# Fitting a nanobody to the helices of a Sporosarcina HTH protein

A helical surface that mixes oily side chains with charged ones poses a double problem. A binder must cover the nonpolar patches closely, yet any charge it shields from water needs a polar partner in return. The target here, an HTH cro/C1-type domain-containing protein from an unclassified Sporosarcina, presents such a surface to a 118-residue nanobody.

Target sequence: MDIGKFLRQCRKDHGMKQEELAFALNINQSDVSKIERGEKYPALDIFRNWTVQTQAIDLGIAFLYGTEILNTLPDIINTMSTMVAGIIHLF

Starting nanobody: EVQLVESGGGLVQAGGSLRLSCAASGSFAEVSVNRWYRQAPGKQRELVASIALGIITFYVDSVKGRFTISRDNAENTLYLQMNSLKPEDTAVYYCWDFDVEGDFEKYWGQGTQVTVSS

Computed backbone of the complex, before any changes:
Amino acid sequence: MDIGKFLRQCRKDHGMKQEELAFALNINQSDVSKIERGEKYPALDIFRNWTVQTQAIDLGIAFLYGTEILNTLPDIINTMSTMVAGIIHLF
Amino acid sequence: EVQLVESGGGLVQAGGSLRLSCAASGSFAEVSVNRWYRQAPGKQRELVASIALGIITFYVDSVKGRFTISRDNAENTLYLQMNSLKPEDTAVYYCWDFDVEGDFEKYWGQGTQVTVSS
Repeated sequence: MDIGKFLRQCRKDHGMKQEELAFALNINQSDVSKIERGEKYPALDIFRNWTVQTQAIDLGIAFLYGTEILNTLPDIINTMSTMVAGIIHLF
Repeated sequence: EVQLVESGGGLVQAGGSLRLSCAASGSFAEVSVNRWYRQAPGKQRELVASIALGIITFYVDSVKGRFTISRDNAENTLYLQMNSLKPEDTAVYYCWDFDVEGDFEKYWGQGTQVTVSS
């Protein structure tokens, strides 16, 4: 499972340019590019916001579940809980 | 490669109900997301409802409380129960499948027409 490829897919499917997403996430475009190429891992708040901005929270929840990252990163459980709690506001 | 076939559309009067089905040619992946989209004449295709991992559901505000998405893994079928239908629900409804563990492949059904008369 490649988090950078997943996030790039979300951005492309939503029709967003890297610079538009960078502005929405309050990070520079270089970070968006590095994250998409796998040269930088996103903070979990950035991951969540990315899926919000690209209207892909449902996909983000499934991705986190499928990667089994839950076993290696304790703050992922908190991130998934926050995303599930935000389901009411998703659409 | 998964094929999706929608059924259950038709003509119904306002206030009525319909149940859409989406039969998959194979089992839905354990780590998957399914969505119903709709497209009204002259409008863009819009998300209606989503179900992640077969259990976590999402709805747009315009259908909350009226529509219910569900999935039956034994029957390989996705459902959309539509109650209290309104003329503005008139659209072609599309089933959608996304396998997160696969190569991020997306599959679309061919659509089923729902027409709600006033």

All structures and binding effects here are model predictions, so experiments might show something different. Residues are numbered sequentially along each chain, without an antibody numbering scheme. Each step mutates the parent, meaning the best design so far.

At the start, binder R35 and S50 make polar contacts with target D58, and binder K106 pairs with target D13. Nonpolar side chains from the three CDR loops cover target F6, L59, A62 and F63.

## Step 1: V31I

With V31I on the binder, predicted affinity roughly matches the parent's. In CDR1, valine and isoleucine both rest against target A62, Y65 and G66. The extra carbon finds no new partner, and the parent stays.

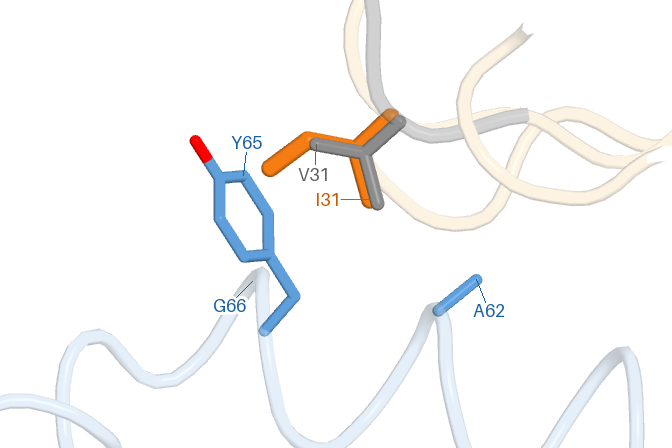
V31I beside target A62, Y65 and G66, with the old side chain gray, the new one orange and target residues blue. The close-ups each come from a single predicted structure, whose polar contacts are dashed; the text follows the consensus of the predictions, so the two can differ.

## Step 2: Y59S

The Y59S variant is predicted to bind about as well as the parent. This CDR2 tyrosine only grazes target F91, and serine makes no lasting contact, so the ring probably contributes little. The mutation is not kept.

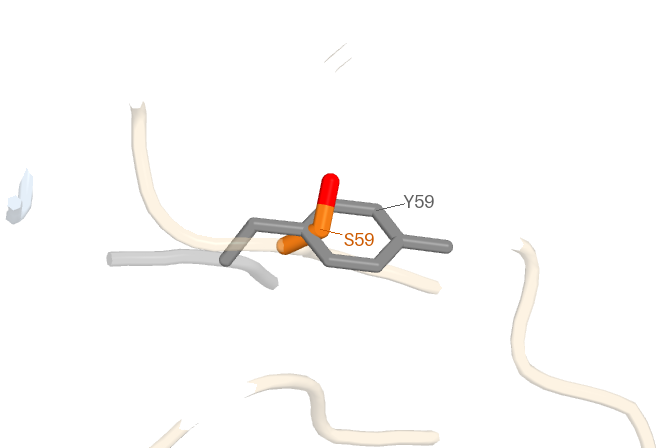
Y59S, with no target residue near enough to be drawn.

## Step 3: R35Y, F58Y, V100I and F104Y

Together, R35Y, F58Y, V100I and F104Y make for a far worse predicted binder. In the parent, R35 forms a salt bridge with target D58, while binder F58, V100 and F104 supply nonpolar contacts. The variant cannot be placed reliably. Losing the charge pair is a plausible cause, though the mutations cannot be separated, and none is kept.

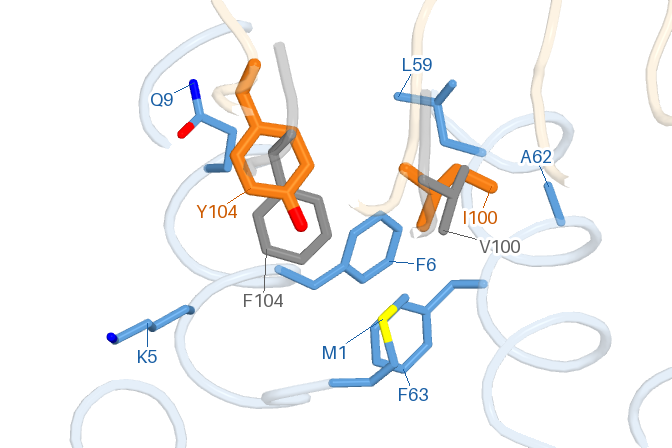
F104Y and V100I laid onto the parent's pose, near target M1, K5, F6, A62 and F63.

## Step 4: V33I

V33I yields a binder expected to grip the target far less firmly than the parent, so valine stays. This CDR1 residue sits against target D58 and L59, and with isoleucine no dependable pose emerges. The same added carbon that is tolerated at binder position 31 apparently has no room here.

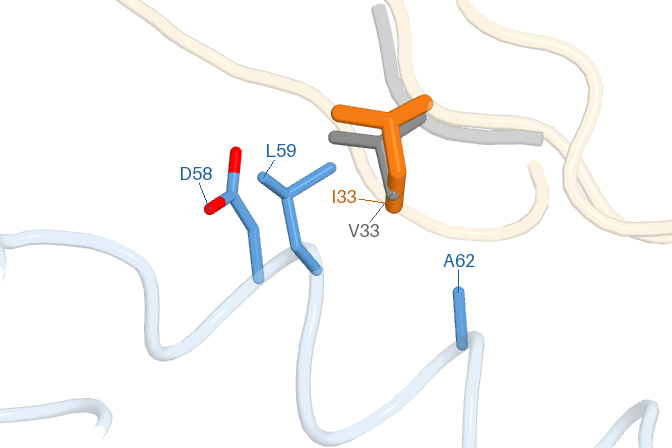
V33I beside target D58, L59 and A62.

## Step 5: S50T

If the binder undergoes S50T, its complex is predicted to form less readily. Threonine preserves this CDR2 position's hydrogen bond to target D58 and adds packing against D58 and F91, but binder K64 loses its hydrogen bond to the backbone of target I88. The added methyl may nudge the binder out of position, which would explain why new contacts bring no benefit. Serine stays.

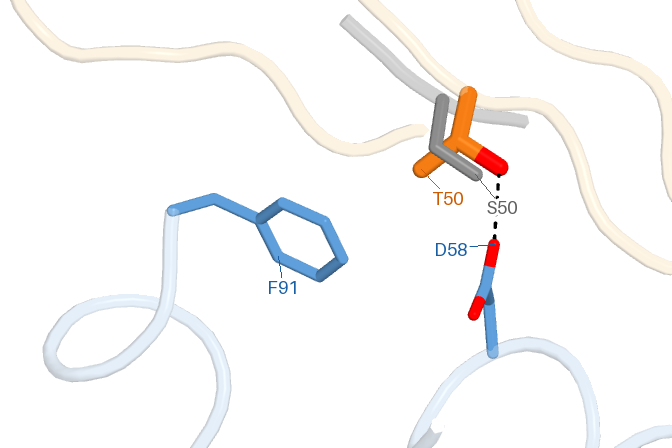
S50T beside target D58 and F91.

## Step 6: E30D, V33L, I56N and W96Y

With E30D, V33L, I56N and W96Y, computed affinity falls far below the parent's. Binder E30 and I56 only skim the target, whereas V33 and W96 both lean on target L59. The variant has no trustworthy pose and is dropped. Given step 4, enlarging V33 is a reasonable suspect, though the others may contribute.

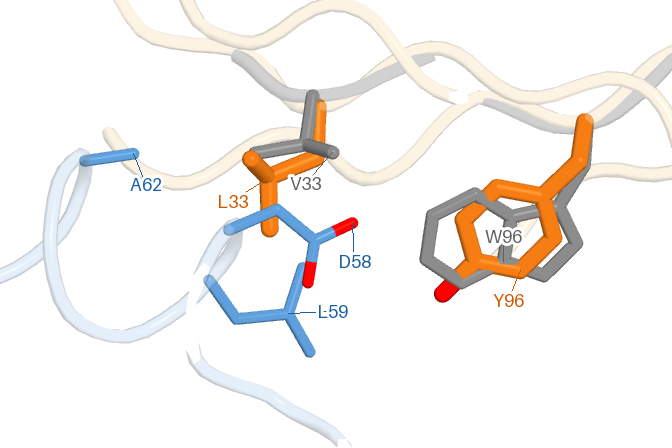
V33L and W96Y laid onto the parent's pose, near target D58, L59 and A62.

## Step 7: V31M, F58L, V100W and F104I

The variant carrying V31M, F58L, V100W and F104I is modelled as a much weaker binder than the parent. In CDR3, W100 reaches target F6, but I104 gives up target K5, F6 and F63 for M1 and Q9. Binder M31 loses target A62 and Y65, and binder L58 loses target I61. The larger ring seemingly cannot offset these scattered losses, and the parent stands.

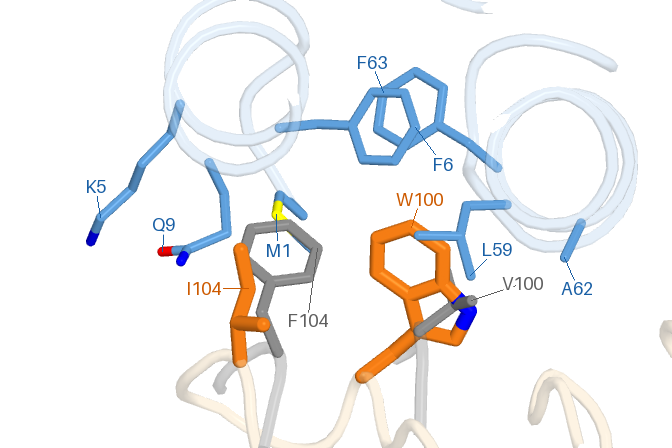
V100W and F104I among target M1, K5, F6, Q9 and F63.

## Step 8: V31T, L53F, I56R and F104L

Against the target, V31T, L53F, I56R and F104L make for a far worse binder in the predictions. Binder V31 and L53 originally share target A62 and Y65, I56 brushes target I61 and I87, and F104 covers target K5, F6 and F63. Added polarity and bulk may disturb these largely oily contacts, but without a reliable pose the cause stays open. The set is discarded.

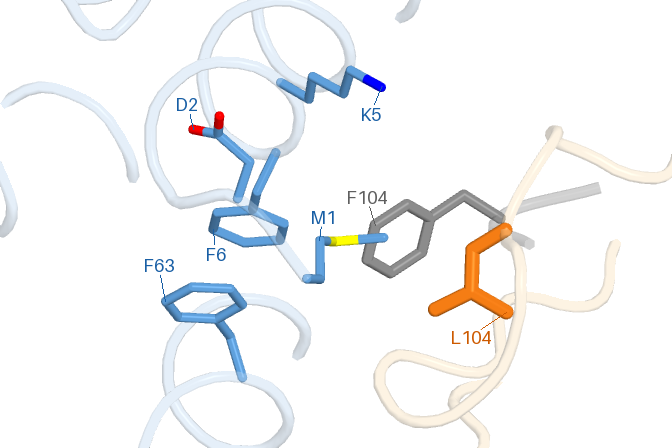
F104L near target M1, D2, K5, F6 and F63.

## Step 9: F104V

F104V yields a binder predicted to hold the target less firmly than the parent. Valine meets only target M1, leaving K5, F6 and F63. Elsewhere, binder F58 gains target I57, while binder L47 and K64 lose their contacts with target F91 and I88. Valine is probably too short to reach the target's aromatic pair, and it is not kept.

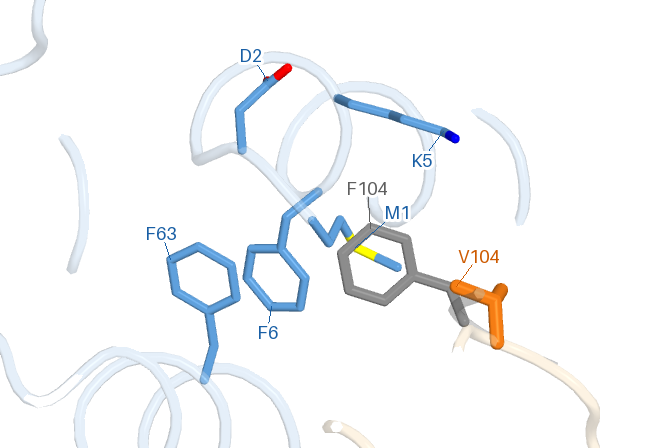
F104V near target M1, D2, K5, F6 and F63.

## Step 10: S50V

After S50V, the complex is expected to form far less readily. Valine resembles threonine in shape but lacks the hydroxyl that bonds to target D58, and no convincing pose is found. A purely nonpolar group beside a carboxylate likely explains why it fares worse than threonine. The parent is unchanged.

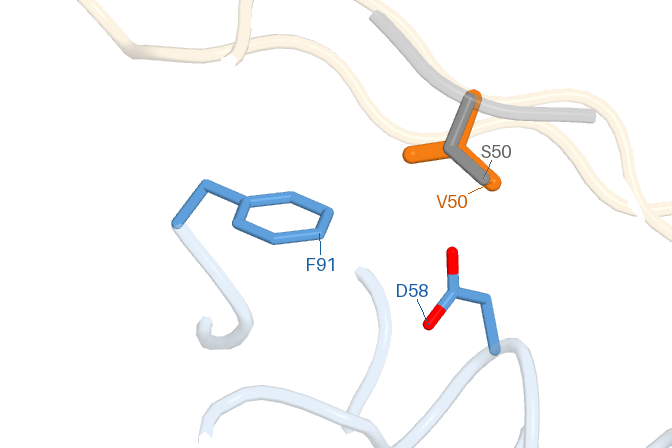
S50V laid onto the parent's pose, near target D58 and F91.

## Step 11: S50N

With S50N, predicted affinity drops sharply relative to the parent. Asparagine can donate hydrogen bonds, yet the variant has no dependable pose. Polarity alone therefore seems insufficient: the bond to target D58 apparently needs a donor as compact as serine, which stays.

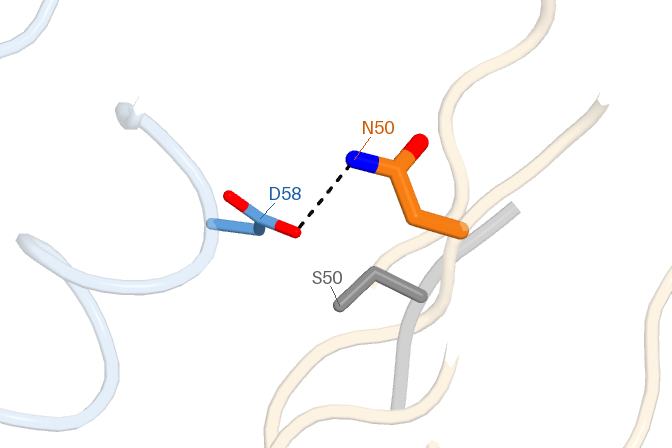
S50N beside target D58.

## Step 12: V31I, R35S, S50N and V100Y

The V31I, R35S, S50N and V100Y variant is predicted to be a far weaker binder than the parent. It replaces both polar partners of target D58 and adds a ring where binder V100 meets target M1, A62 and F63. Its placement is uncertain, and it is dropped. S50N is very damaging alone, so this result says little about the other three.

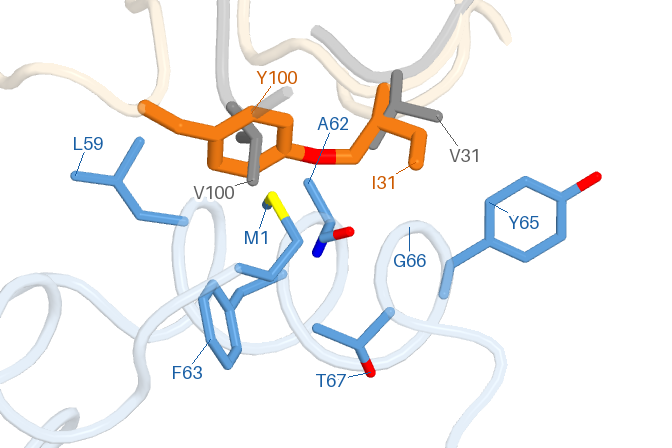
V100Y and V31I laid onto the parent's pose, near target M1, A62, F63, Y65 and G66.

## Step 13: A52K

A52K makes for a much worse predicted binder. This CDR2 alanine only just reaches target D58, so lysine might seem to offer a salt bridge, but no reliable pose results. The long side chain probably crowds an aspartate already served by binder R35 and S50. Alanine stays.

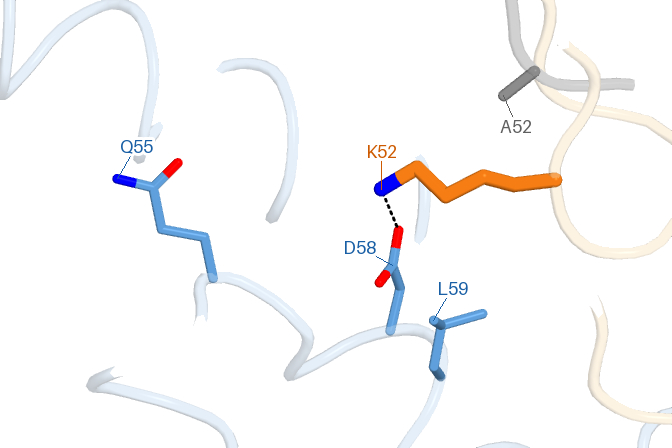
A52K near target Q55, D58 and L59.

## Step 14: R35E, S50N, I56P and F98E

R35E, S50N, I56P and F98E yield a binder computed to grip far less firmly than the parent. R35E reverses the charge facing target D58, and F98E puts an acid where a ring lies against target L59. Repulsion and buried charge are likely penalties, but the pose is unresolved and S50N could suffice alone. Nothing is carried forward.

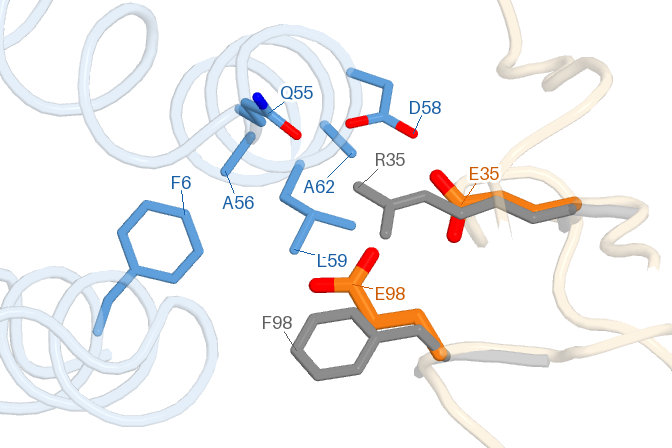
F98E and R35E laid onto the parent's pose, near target F6, Q55, D58 and L59.

## Step 15: V100I, D103G, F104L and K106S

If the binder undergoes V100I, D103G, F104L and K106S, its complex is predicted to form more readily, and this CDR3 variant becomes the parent. Where D103 has no steady contact, the G103 backbone hydrogen-bonds to target K5. Binder L104 retains target K5, F6 and F63, while I100 keeps target A62 and F63 but leaves M1. S106 replaces the salt bridge to target D13 with hydrogen bonds to Q9 and D13.

The whole pose shifts. Binder R35 gains target L59, and binder L53 trades target Y65 for G66 and I69, while binder V31 and L47 release target A62 and F91, respectively. Glycine's flexibility may help the loop settle, but the gain belongs to the four mutations together.

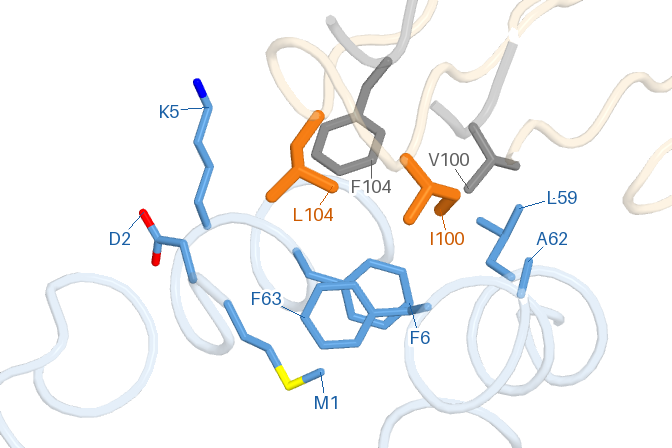
F104L and V100I among target K5, F6, A62 and F63.

## Step 16: E30D, F98H, L104H and S106R

With E30D, F98H, L104H and S106R, modelled affinity falls far below that of the new parent. Binder H98 keeps target L59 but loses F6 and Q9, and H104 leaves target K5, F6 and F63 to merely brush M1. Binder D30 makes no steady contact, while R106 forms a salt bridge with target D13.

The pose moves again, bringing binder F58 and K64 onto the target's C-terminal end, but taking binder R35 off target Q55 and L59, and binder L53 off target I69. Polar histidines are plausibly poor cover for the oily patch around target F6. The set is rejected.

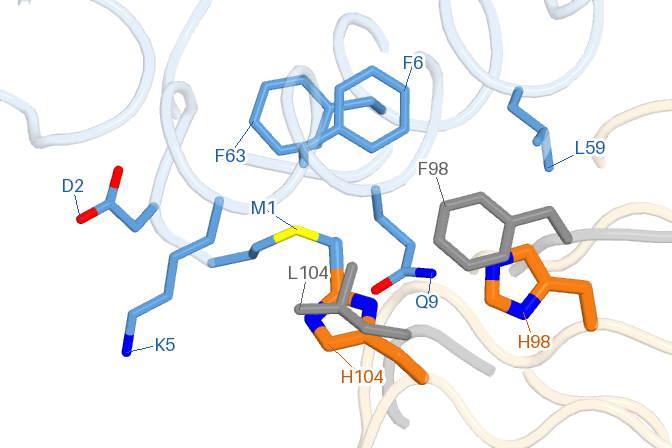
L104H and F98H near target M1, F6, Q9, L59 and F63.

## Step 17: W96L

The W96L variant is predicted to be a stronger binder than the parent, and replaces it. Tryptophan at this CDR3 position touches target D13 and L59, whereas leucine keeps only D13. Binder L104 now reaches target D2, binder W108 meets target D13, and S106 exchanges its hydrogen bond to target Q9 for packing. Removing bulk appears to let neighbouring residues settle closer.

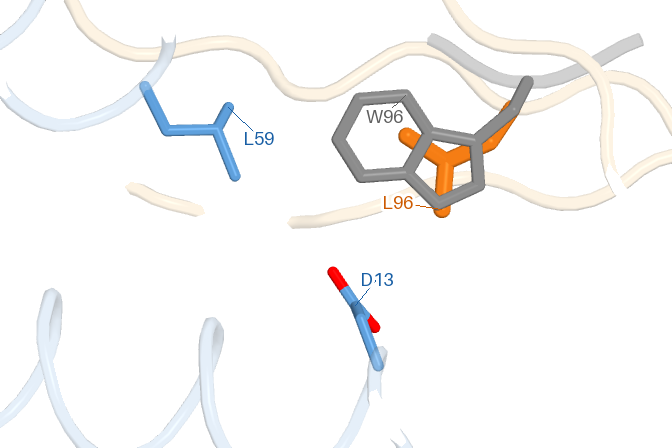
W96L beside target D13 and L59.

## Step 18: E30R, V31I, T57P and F58N

Together, E30R, V31I, T57P and F58N make for a better predicted binder, and all four are kept. Where E30 only grazes target L70, R30 lies against it and hydrogen-bonds to target N71. Binder I31 keeps target G66 and adds L70. Binder positions 57 and 58 have no steady contact before or after, so contacts cannot explain any effect of theirs. The CDR1 pair is the likelier source of the gain, though it is not tested separately.

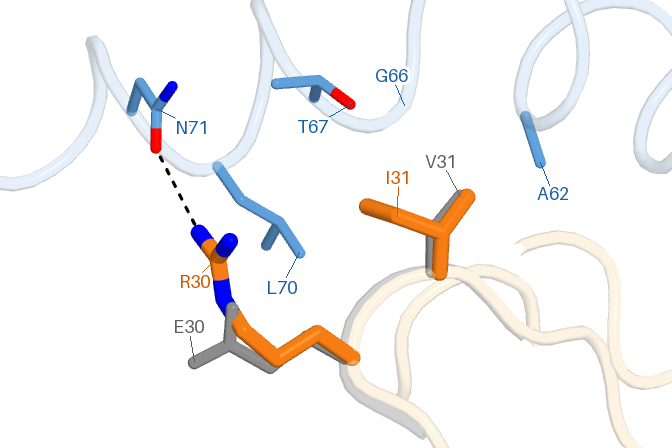
V31I and E30R near target G66, L70 and N71.

## The resulting design

The best design overall comes from step 18 and is predicted to bind far better than the start. It carries E30R, V31I, T57P, F58N, W96L, V100I, D103G, F104L and K106S.

Final sequence: EVQLVESGGGLVQAGGSLRLSCAASGSFARISVNRWYRQAPGKQRELVASIALGIIPNYVDSVKGRFTISRDNAENTLYLQMNSLKPEDTAVYYCLDFDIEGGLESYWGQGTQVTVSS

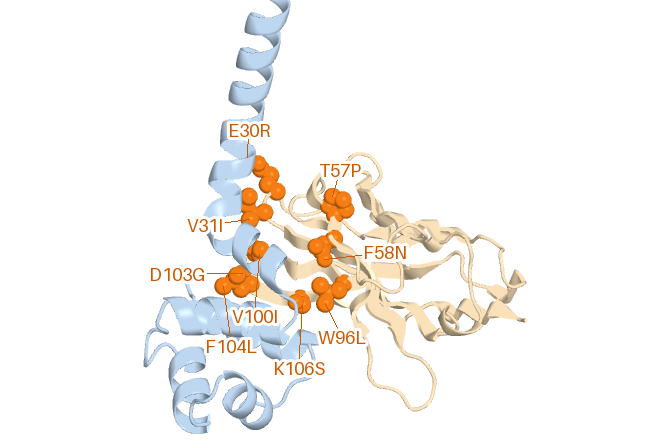
The final complex, with the target pale blue, the binder pale orange and side chains that differ from the start as orange spheres.

## What this target wants from a binder

Around target D58, the predictions favor a close polar fit: arginine at binder position 35 for the salt bridge, serine at 50 for the hydrogen bond, and small neighbours in V33 and A52.

Over target F6, L59, A62 and F63, they favor nonpolar cover from binder F98, I100 and L104, with leucine preferred to tryptophan at nearby position 96. Polar groups secure the rim, where the binder's G103 backbone and E105 engage target K5, and S106 bonds to target D13. Toward target G66, L70 and N71, the favored design offers aliphatic I31 and L53, along with the long, hydrogen-bonding R30. Several of these residues arrive in groups, so their individual worth is uncertain.

The predictions argue against added bulk at binder positions 33, 50 and 52, and against a side chain as short as valine at 104. Less directly, they discourage replacing R35 or putting polar residues at 98 and 104. They favor preserving the tight fit around target D58 while reshaping the loops on either side.